The target was a bacterial rubrerythrin diiron-binding domain-containing protein.

Target sequence: MENKNDDVLELMRSYELLLKDLYALFALKISEEKEFWLKLSEEENKHAYWLEVLGANMQKQNISLNGDDRFNLPLMKSSISHIQESLEDFKKVEISLFDALTFASDMENSMIEKKFFEVFYGINDDFDRVMKLLKEETIAHSQRIEEKLKKCSTC

Starting minibinder sequence: SERVRVLMRLRRRLFEFIFALYWARRGAIAAGASPADQKAILTDVATRLLTEILEELGDRLTGEEIRDVIEFASKKLNRVLNHIR

Here is the predicted structure of the unmutated complex.
Amino acid sequence: MENKNDDVLELMRSYELLLKDLYALFALKISEEKEFWLKLSEEENKHAYWLEVLGANMQKQNISLNGDDRFNLPLMKSSISHIQESLEDFKKVEISLFDALTFASDMENSMIEKKFFEVFYGINDDFDRVMKLLKEETIAHSQRIEEKLKKCSTC
Amino acid sequence: SERVRVLMRLRRRLFEFIFALYWARRGAIAAGASPADQKAILTDVATRLLTEILEELGDRLTGEEIRDVIEFASKKLNRVLNHIR
Repeated sequence: MENKNDDVLELMRSYELLLKDLYALFALKISEEKEFWLKLSEEENKHAYWLEVLGANMQKQNISLNGDDRFNLPLMKSSISHIQESLEDFKKVEISLFDALTFASDMENSMIEKKFFEVFYGINDDFDRVMKLLKEETIAHSQRIEEKLKKCSTC
Repeated sequence: SERVRVLMRLRRRLFEFIFALYWARRGAIAAGASPADQKAILTDVATRLLTEILEELGDRLTGEEIRDVIEFASKKLNRVLNHIR
């Protein structure tokens, strides 16, 4: 039984840490683009830290997002599980640069195209500010990944 | 709210689309499918899933959102198809 509960911010933090691990794996397996992937991994780790600090501050204020129907916890858990399974599968196979960039682009763009961060607007000023930063960073990641995909003639 | 629930359901379906398409390609390659067969399999998977998503959610999405979903699915499929030689 989970003692850490199904806190929305903890699930969001877990998602960022999975992207951190995914990009670290891509750095290991795709050495010709090692620094590209390591930088993305470091940035996802920073995003996880922002969510950790936000969660601690909201806990101090006795603000809980659990029970707010804007946060579909089963859906968030399902998304995390899919990434975890993919990460394990990627450990066992060779990954082309094309496959890695395509998968990364899909992960980053799915949050943008669902307007994910806008759905959660209006919780409080700190939460809204962190969501805005995450949205901006996700857009920047998508742009960097897509630009590399466009230049990938032999992927 | 109902709006939020619809968008979260859409997010799940788009994740399922991404994973289904990716692993269908990997499975076809592992089974020795020719480039032509890989393309046919991926086109079929993408078409069925997009149709299911729009049948499930389309009446609860705006026209812009429907266009965005179709564009997302089309871009994803075409990028992979154009990569297969």

All structures and binding effects described here came from computation, not from measurement.

## Mutant 1: positions 11 and 83

With p.Arg11Val in helix 1 and p.His83Met in helix 3, the binder was predicted to hold the target more loosely than the starting design, which served as the template. Both replacements exchanged polar side chains for nonpolar ones. Neither design could be placed reliably on the target, so no contact explained the decline.

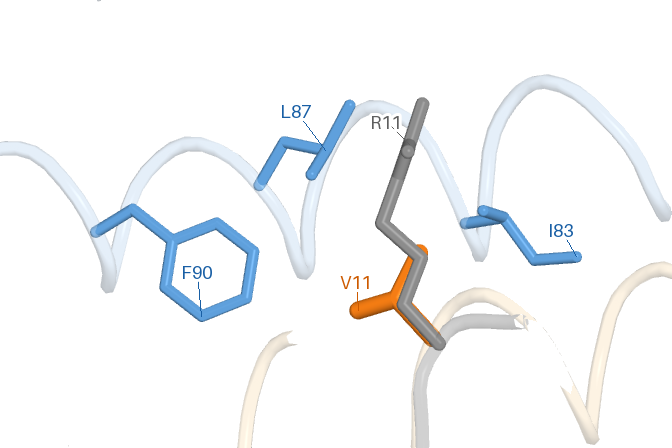
Binder p.Arg11Val near target Ile83, Leu87 and Phe90, with the old binder overlaid on the new pose (old side chain gray, new one orange, target residues blue). Only one of the repeated predictions is pictured each time, with dashes for its possible hydrogen bonds; only those that persist from model to model count as bonds in the text.

## Mutant 2: positions 18, 19 and 72

The computed effect of p.Ile18Arg, p.Phe19Met and p.Phe72Ser on binding was detrimental. The binder gave up two aromatic rings and took on a charge at a hydrophobic position. Losing nonpolar surface may have mattered, but the binding geometry stayed uncertain.

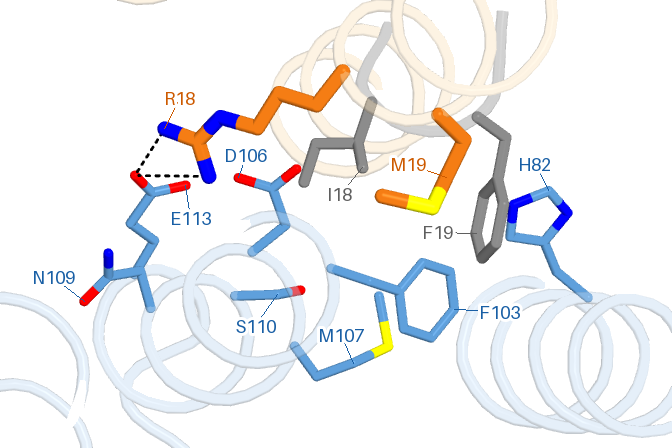
Binder p.Phe19Met and p.Ile18Arg near target His82, Phe103, Asp106 and Met107.

## Mutant 3: positions 12, 15 and 25

The combination of p.Arg12Lys, p.Phe15Met and p.Arg25Glu was expected to leave the binder less able to bind the target. Along helix 1, these replacements conserved one charge, removed a ring and reversed another charge. Without a dependable pose, no contact could be blamed.

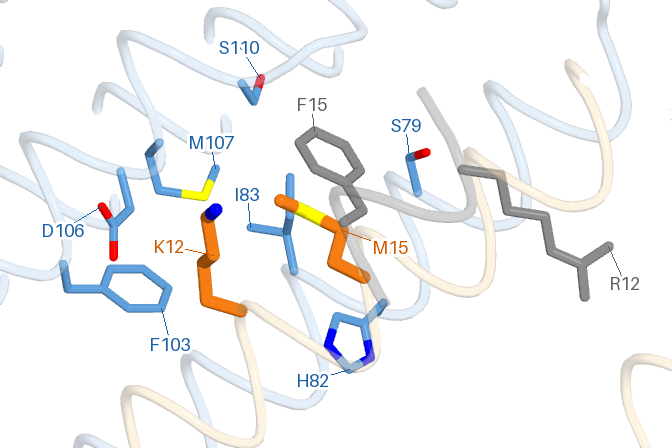
Binder p.Phe15Met and p.Arg12Lys near target Ser79, His82 and Met107.

## Mutant 4: positions 5 and 83

Together, p.Arg5Lys and p.His83Met likely disfavored complex formation, according to the prediction. Lysine preserved the positive charge, whereas methionine lacked the hydrogen-bonding ring of histidine. The complex remained too uncertain to show whether that mattered.

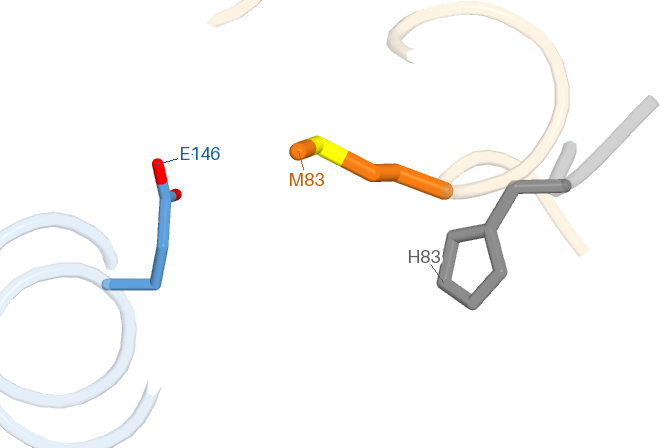
Binder p.His83Met near target Glu146, with the old binder overlaid on the new pose.

## Mutant 5: positions 5, 18 and 83

When p.Arg5Lys, p.Ile18Thr and p.His83Ile were introduced into the template, predicted binding declined. Threonine kept the branching of binder Ile18 but was smaller and more polar, while position 83 became hydrophobic. No trustworthy contacts were available to interpret.

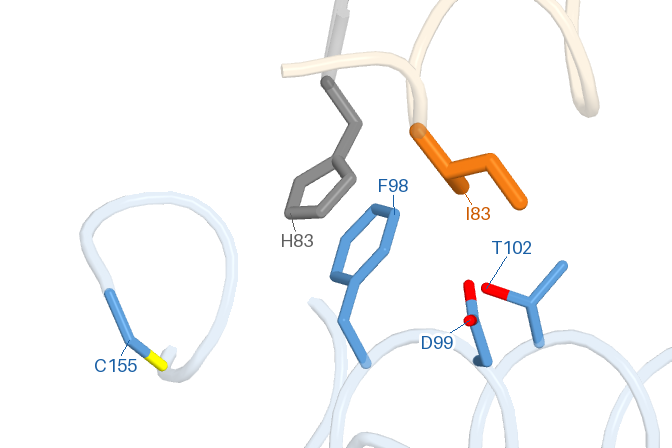
Binder p.His83Ile near target Phe98, Asp99, Thr102 and Cys155.

## Mutant 6: positions 11, 16 and 79

Carrying p.Arg11Trp, p.Glu16Asn and p.Arg79Tyr, the binder was impaired in modelled binding relative to the template. Three charged side chains became neutral, two of them aromatic. Large rings can bury considerable surface, but here they produced no well-defined complex.

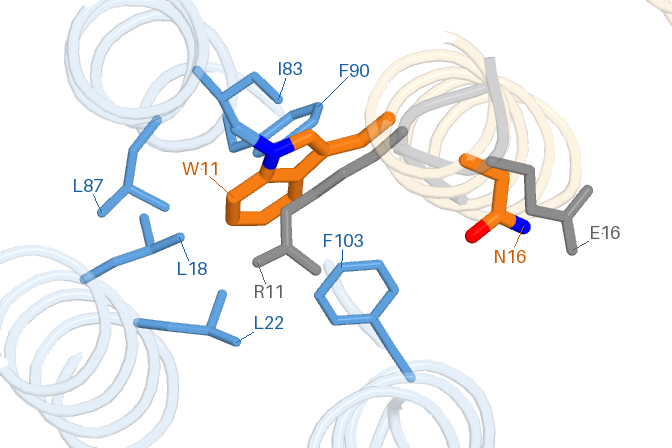
Binder p.Arg11Trp and p.Glu16Asn near target Ile83, Phe90 and Phe103, with the old binder overlaid on the new pose.

## Mutant 7: positions 8, 11 and 79

With p.Met8Phe, p.Arg11Pro and p.Arg79Glu, the binder was computed to bind more loosely. Proline lacks the backbone hydrogen that helices rely on and may have disturbed helix 1. Its effect could not be separated from the added ring or the reversed charge, and the pose stayed unresolved.

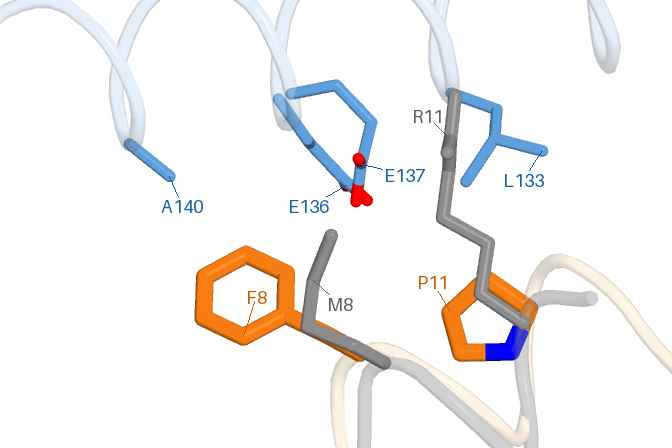
Binder p.Arg11Pro and p.Met8Phe near target Leu133, Glu136 and Glu137, with the old binder overlaid on the new pose.

## Mutant 8: positions 19 and 23

The predicted effect of p.Phe19Met and p.Trp23Tyr on binding was unfavorable. These replacements reduced aromatic surface on successive turns of helix 1. With neither design docked convincingly, the cause remained open.

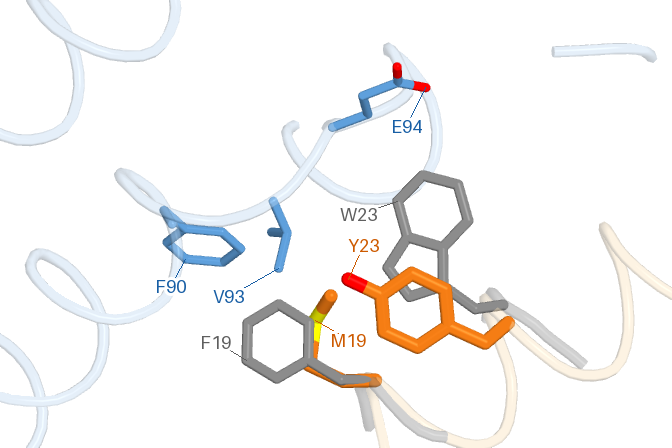
Binder p.Phe19Met and p.Trp23Tyr near target Phe90, Val93 and Glu94, with the old binder overlaid on the new pose.

## Mutant 9: positions 5 and 83

The pairing of p.Arg5Tyr and p.His83Tyr was expected to make the binder less able to engage the target. A tyrosine near each end of the chain did not settle its placement, so contacts offered no explanation.

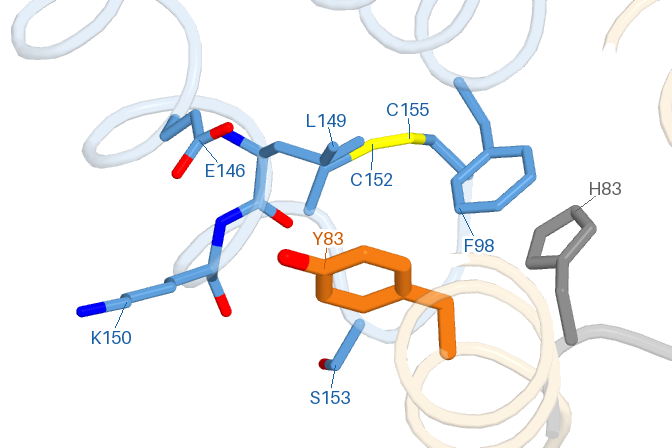
Binder p.His83Tyr near target Phe98, Leu149 and Cys155.

## Mutant 10: positions 14 and 79

In the model, p.Leu14Trp and p.Arg79Tyr likely disfavored complex formation. Helix 1 gained bulk and helix 3 lost a positive charge, again without a reliable pose. The starting design remained the template.

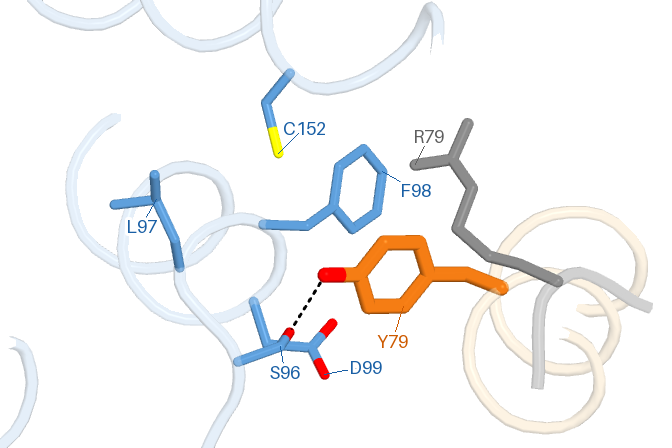
Binder p.Arg79Tyr near target Ser96, Phe98 and Asp99, with the old binder overlaid on the new pose.

## Mutant 11: positions 11 and 15

When p.Arg11Gln and p.Phe15Tyr entered the template, predicted binding improved greatly. A well-defined complex appeared where there had been none. Binder Gln11 hydrogen-bonded to target Asn72 and lay against target Lys114, while binder Tyr15 nestled among target Leu75, Ser79, Met107, Ser110 and Lys114.

A neutral amide plausibly suited the neighborhood of a lysine better than arginine had, and a ring bearing a hydroxyl may have matched this partly polar surface. Neither replacement was tested alone, so the credit belonged to the pair. This mutant became the template.

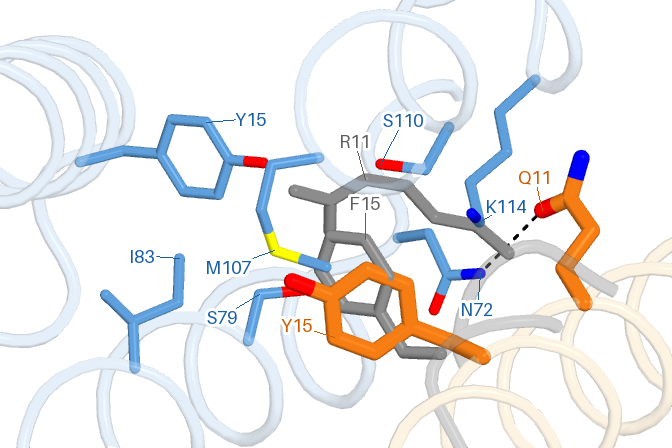
Binder p.Phe15Tyr and p.Arg11Gln near target Asn72, Ser79, Met107, Ser110 and Lys114.

## Mutant 12: positions 16 and 79

Bearing p.Glu16Arg and p.Arg79Leu, the binder was severely impaired in computed binding. In the template, binder Glu16 had only grazed target Ser78 and His82, whereas binder Arg79 had formed a salt bridge with target Glu146. The mutant had no dependable pose. Leucine could not supply that ion pair, a plausible cause, although the charge reversal at position 16 may also have contributed. The template was retained.

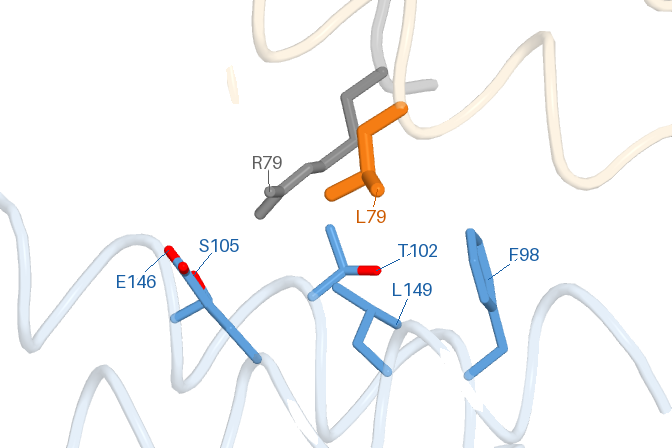
Binder p.Arg79Leu near target Phe98, Thr102, Glu146 and Leu149.

## Mutant 13: positions 19 and 25

With p.Phe19Leu and p.Arg25Val, the binder was predicted to bind far more loosely. Binder Phe19 had rested against target His82, Ile83, Phe103 and Met107, and binder Arg25 had paired with the negative charge of target Asp99. Afterward, the binder could no longer be placed with confidence. Leucine perhaps reached less far into the largely hydrophobic patch, and valine could form no salt bridge. Neither replacement was kept.

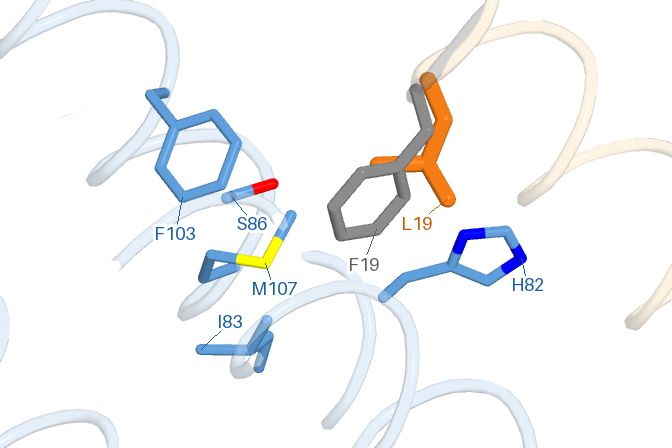
Binder p.Phe19Leu near target His82, Ile83, Phe103 and Met107, with the mutant overlaid on the template's pose.

## Mutant 14: positions 22 and 23

The modelled effect of p.Tyr22Phe and p.Trp23Tyr on binding was detrimental. Binder Tyr22 had touched target Phe90, Asp99 and Phe103 and hydrogen-bonded to the Asp99 backbone. Phenylalanine kept only the packing against Phe90 and Asp99. Binder Trp23 had lain across target Ser86, Asp89 and Phe90, with a hydrogen bond to the serine, but tyrosine reached only Asp89.

The pose also shifted. Binder Met8 and Gln11 lost their hydrogen bonds to target Asn72, Gln11 moved from target Lys114 to Ile112, and binder Arg26 met target Val93. The new contacts apparently did not repay the losses, and the template stood.

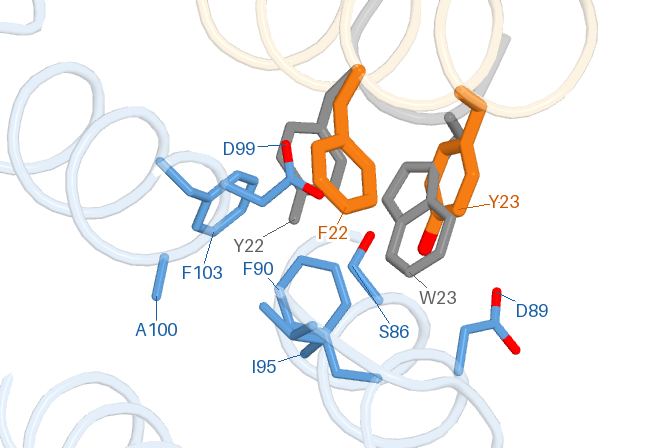
Binder p.Tyr22Phe and p.Trp23Tyr near target Ser86, Asp89, Phe90, Asp99 and Phe103.

## Mutant 15: positions 11 and 79

The combination of p.Gln11Met and p.Arg79Glu was expected to leave the binder much less able to bind the target. The defined pose disappeared. Methionine lacked the amide through which binder Gln11 had bonded to target Asn72, and glutamate put a negative charge where binder Arg79 had paired with target Glu146. Either the missing bond or charge repulsion could have been responsible, and both replacements were dropped.

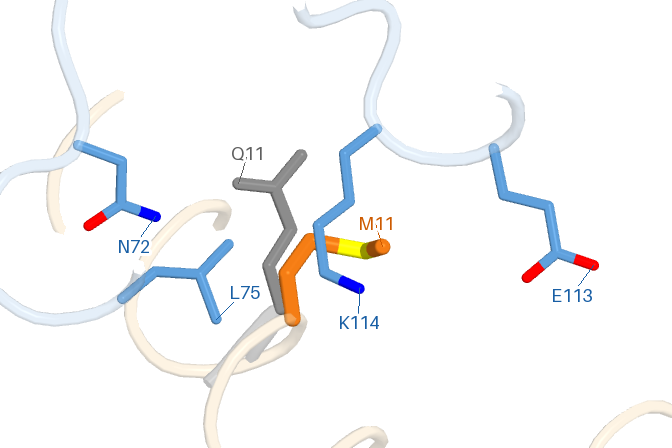
Binder p.Gln11Met near target Asn72, Leu75 and Lys114, with the mutant overlaid on the template's pose.

## Mutant 16: positions 14 and 19

By the prediction, p.Leu14Ile and p.Phe19Met likely favored complex formation. Binder Leu14 had made no consistent contact, whereas isoleucine met target Met111 and Ile112. Binder Met19 kept the contact with target Phe103 and exchanged target His82, Ile83 and Met107 for Phe90. As the binder repositioned, its hydrogen bonds to target Asn72 were lost, but its Val4 reached target Pro74 and its Met8 reached target Pro74 and Leu75.

Flexible methionine and the differently branched isoleucine may have allowed a better hydrophobic fit. Because p.Phe19Met had also appeared in the unfavorable mutants 2 and 8, it was no guarantee of improvement by itself. This mutant became the template.

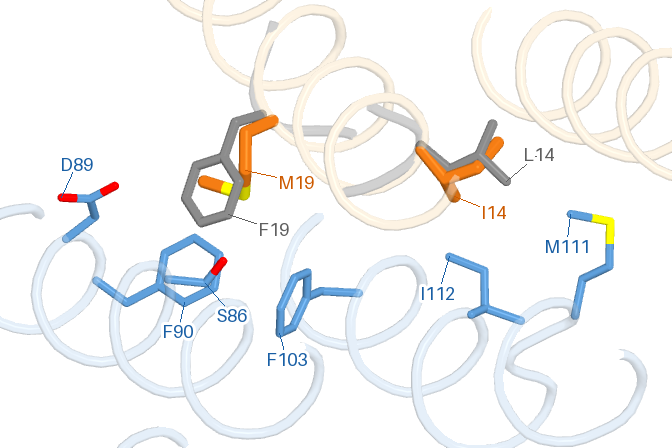
Binder p.Phe19Met and p.Leu14Ile near target Phe90, Phe103, Met111 and Ile112, with the old binder overlaid on the new pose.

## Mutant 17: positions 10, 22 and 68

When p.Leu10Ala, p.Tyr22Phe and p.Asp68Glu were introduced, computed binding improved. Binder Leu10 had only brushed target Ile112, and alanine made no lasting contact. Binder Phe22 stayed against target Phe90 and Asp99 but no longer reached Ile95. In helix 3, binder Asp68 had touched target Met111 and formed a salt bridge with target Lys115, and glutamate kept neither interaction.

Elsewhere, binder Phe72 gained contact with target Asp106, binder Gln11 left target Ile112, and binder Tyr15 lost a hydrogen bond to target Glu113. These changes, mostly losses, did not explain the gain. Alanine and glutamate both favor helices, so a steadier binder fold was one possibility. All three replacements joined the template.

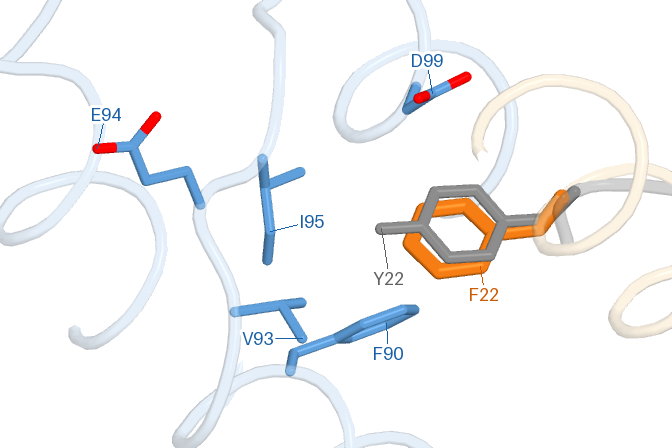
Binder p.Tyr22Phe near target Phe90, Ile95 and Asp99.

## Mutant 18: positions 4 and 26

Carrying p.Val4Met and p.Arg26Glu, the binder was strongly impaired in predicted binding. Methionine touched target Pro74 just as valine had. Binder Arg26 had leaned on target Val93 and hydrogen-bonded to the backbone of target Glu94, whereas glutamate lost both interactions and sat near the negative charge of target Asp99. Binder Arg25 also lost contact with target Phe98, although binder Gln11 regained target Ile112. Repulsion seemed the likeliest cause, though it was not tested separately. The template was unchanged.

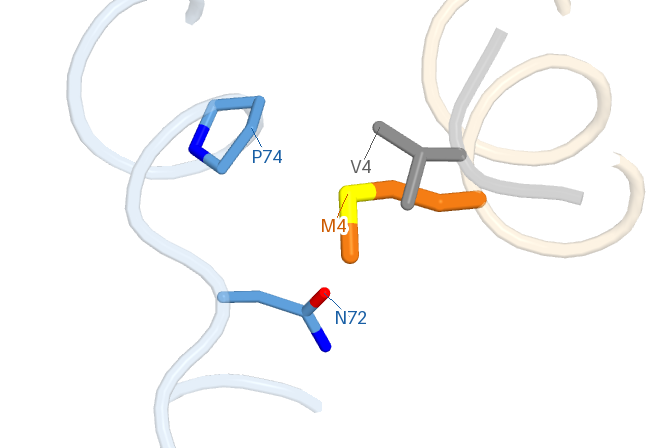
Binder p.Val4Met near target Asn72 and Pro74.

## Mutant 19: positions 11 and 83

With p.Gln11Asn and p.His83Met, the binder was modelled as binding far more loosely. Binder Gln11 had fitted against target Leu75, Ser78, Ser79 and His82, hydrogen-bonding to Ser78 and the Ser79 backbone. The shorter asparagine bonded to target Ser79 and Lys114 but kept only the packing against Leu75. Binder His83 had touched target Phe98 and Cys155 and bonded to the Cys155 backbone, while methionine offered only packing against target Phe98 and Leu149.

Binder Tyr15 gained contact with target Ser79, and binder Lys76 took over from Phe72 in packing against target Asp106. The poorer fit at position 11, the missing bond at position 83, or both may have caused the decline. Neither replacement was kept.

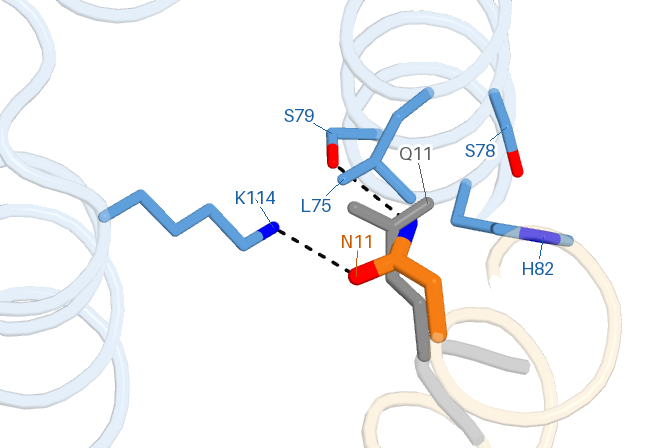
Binder p.Gln11Asn near target Leu75, Ser78, Ser79, His82 and Lys114.

## The resulting design

Mutant 17 ranked best overall, with far better predicted binding than the start. It carried p.Leu10Ala, p.Arg11Gln, p.Leu14Ile, p.Phe15Tyr, p.Phe19Met, p.Tyr22Phe and p.Asp68Glu.

Final sequence: SERVRVLMRAQRRIYEFIMALFWARRGAIAAGASPADQKAILTDVATRLLTEILEELGDRLTGEEIREVIEFASKKLNRVLNHIR

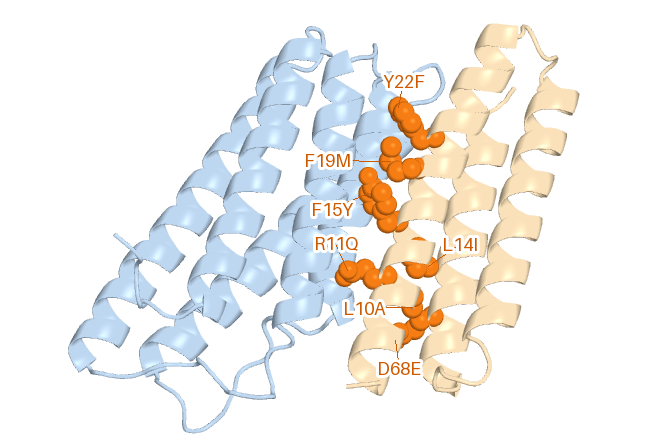
The whole final complex, with the target pale blue, the binder pale orange and side chains that differ from the start as orange spheres.

## What the target wanted from a binder

The predictions favored an interface carried mainly by binder helix 1, with a hydrophobic center. Binder Ile18, Met19 and Phe22 together covered target Phe90 and Phe103, and the large ring of binder Trp23 lay against target Asp89 and Val93. Nonpolar binder Val4 and Met8 covered target Pro74 and Leu75. Between these patches, the favored pair was a long, neutral amide at binder position 11, bonding to target Ser78 and Ser79, and tyrosine at position 15, against target His82.

Around this center, the predictions favored positive side chains facing the target's acids. Binder Arg12, Arg25, Lys76 and Arg79 paired with target Glu85, Asp99, Asp106 and Glu146, respectively. Binder Arg26 and His83 added hydrogen bonds to the target backbone, and helix 3 covered target Phe98 through binder Arg79, Val80 and His83.

The predictions disfavored mutants that removed or reversed the positive charge at binder positions 25, 26 or 79, made Ile18 polar, shrank Trp23, or replaced Gln11 or His83. Every mutant combined several replacements, so each single-position preference remained an inference.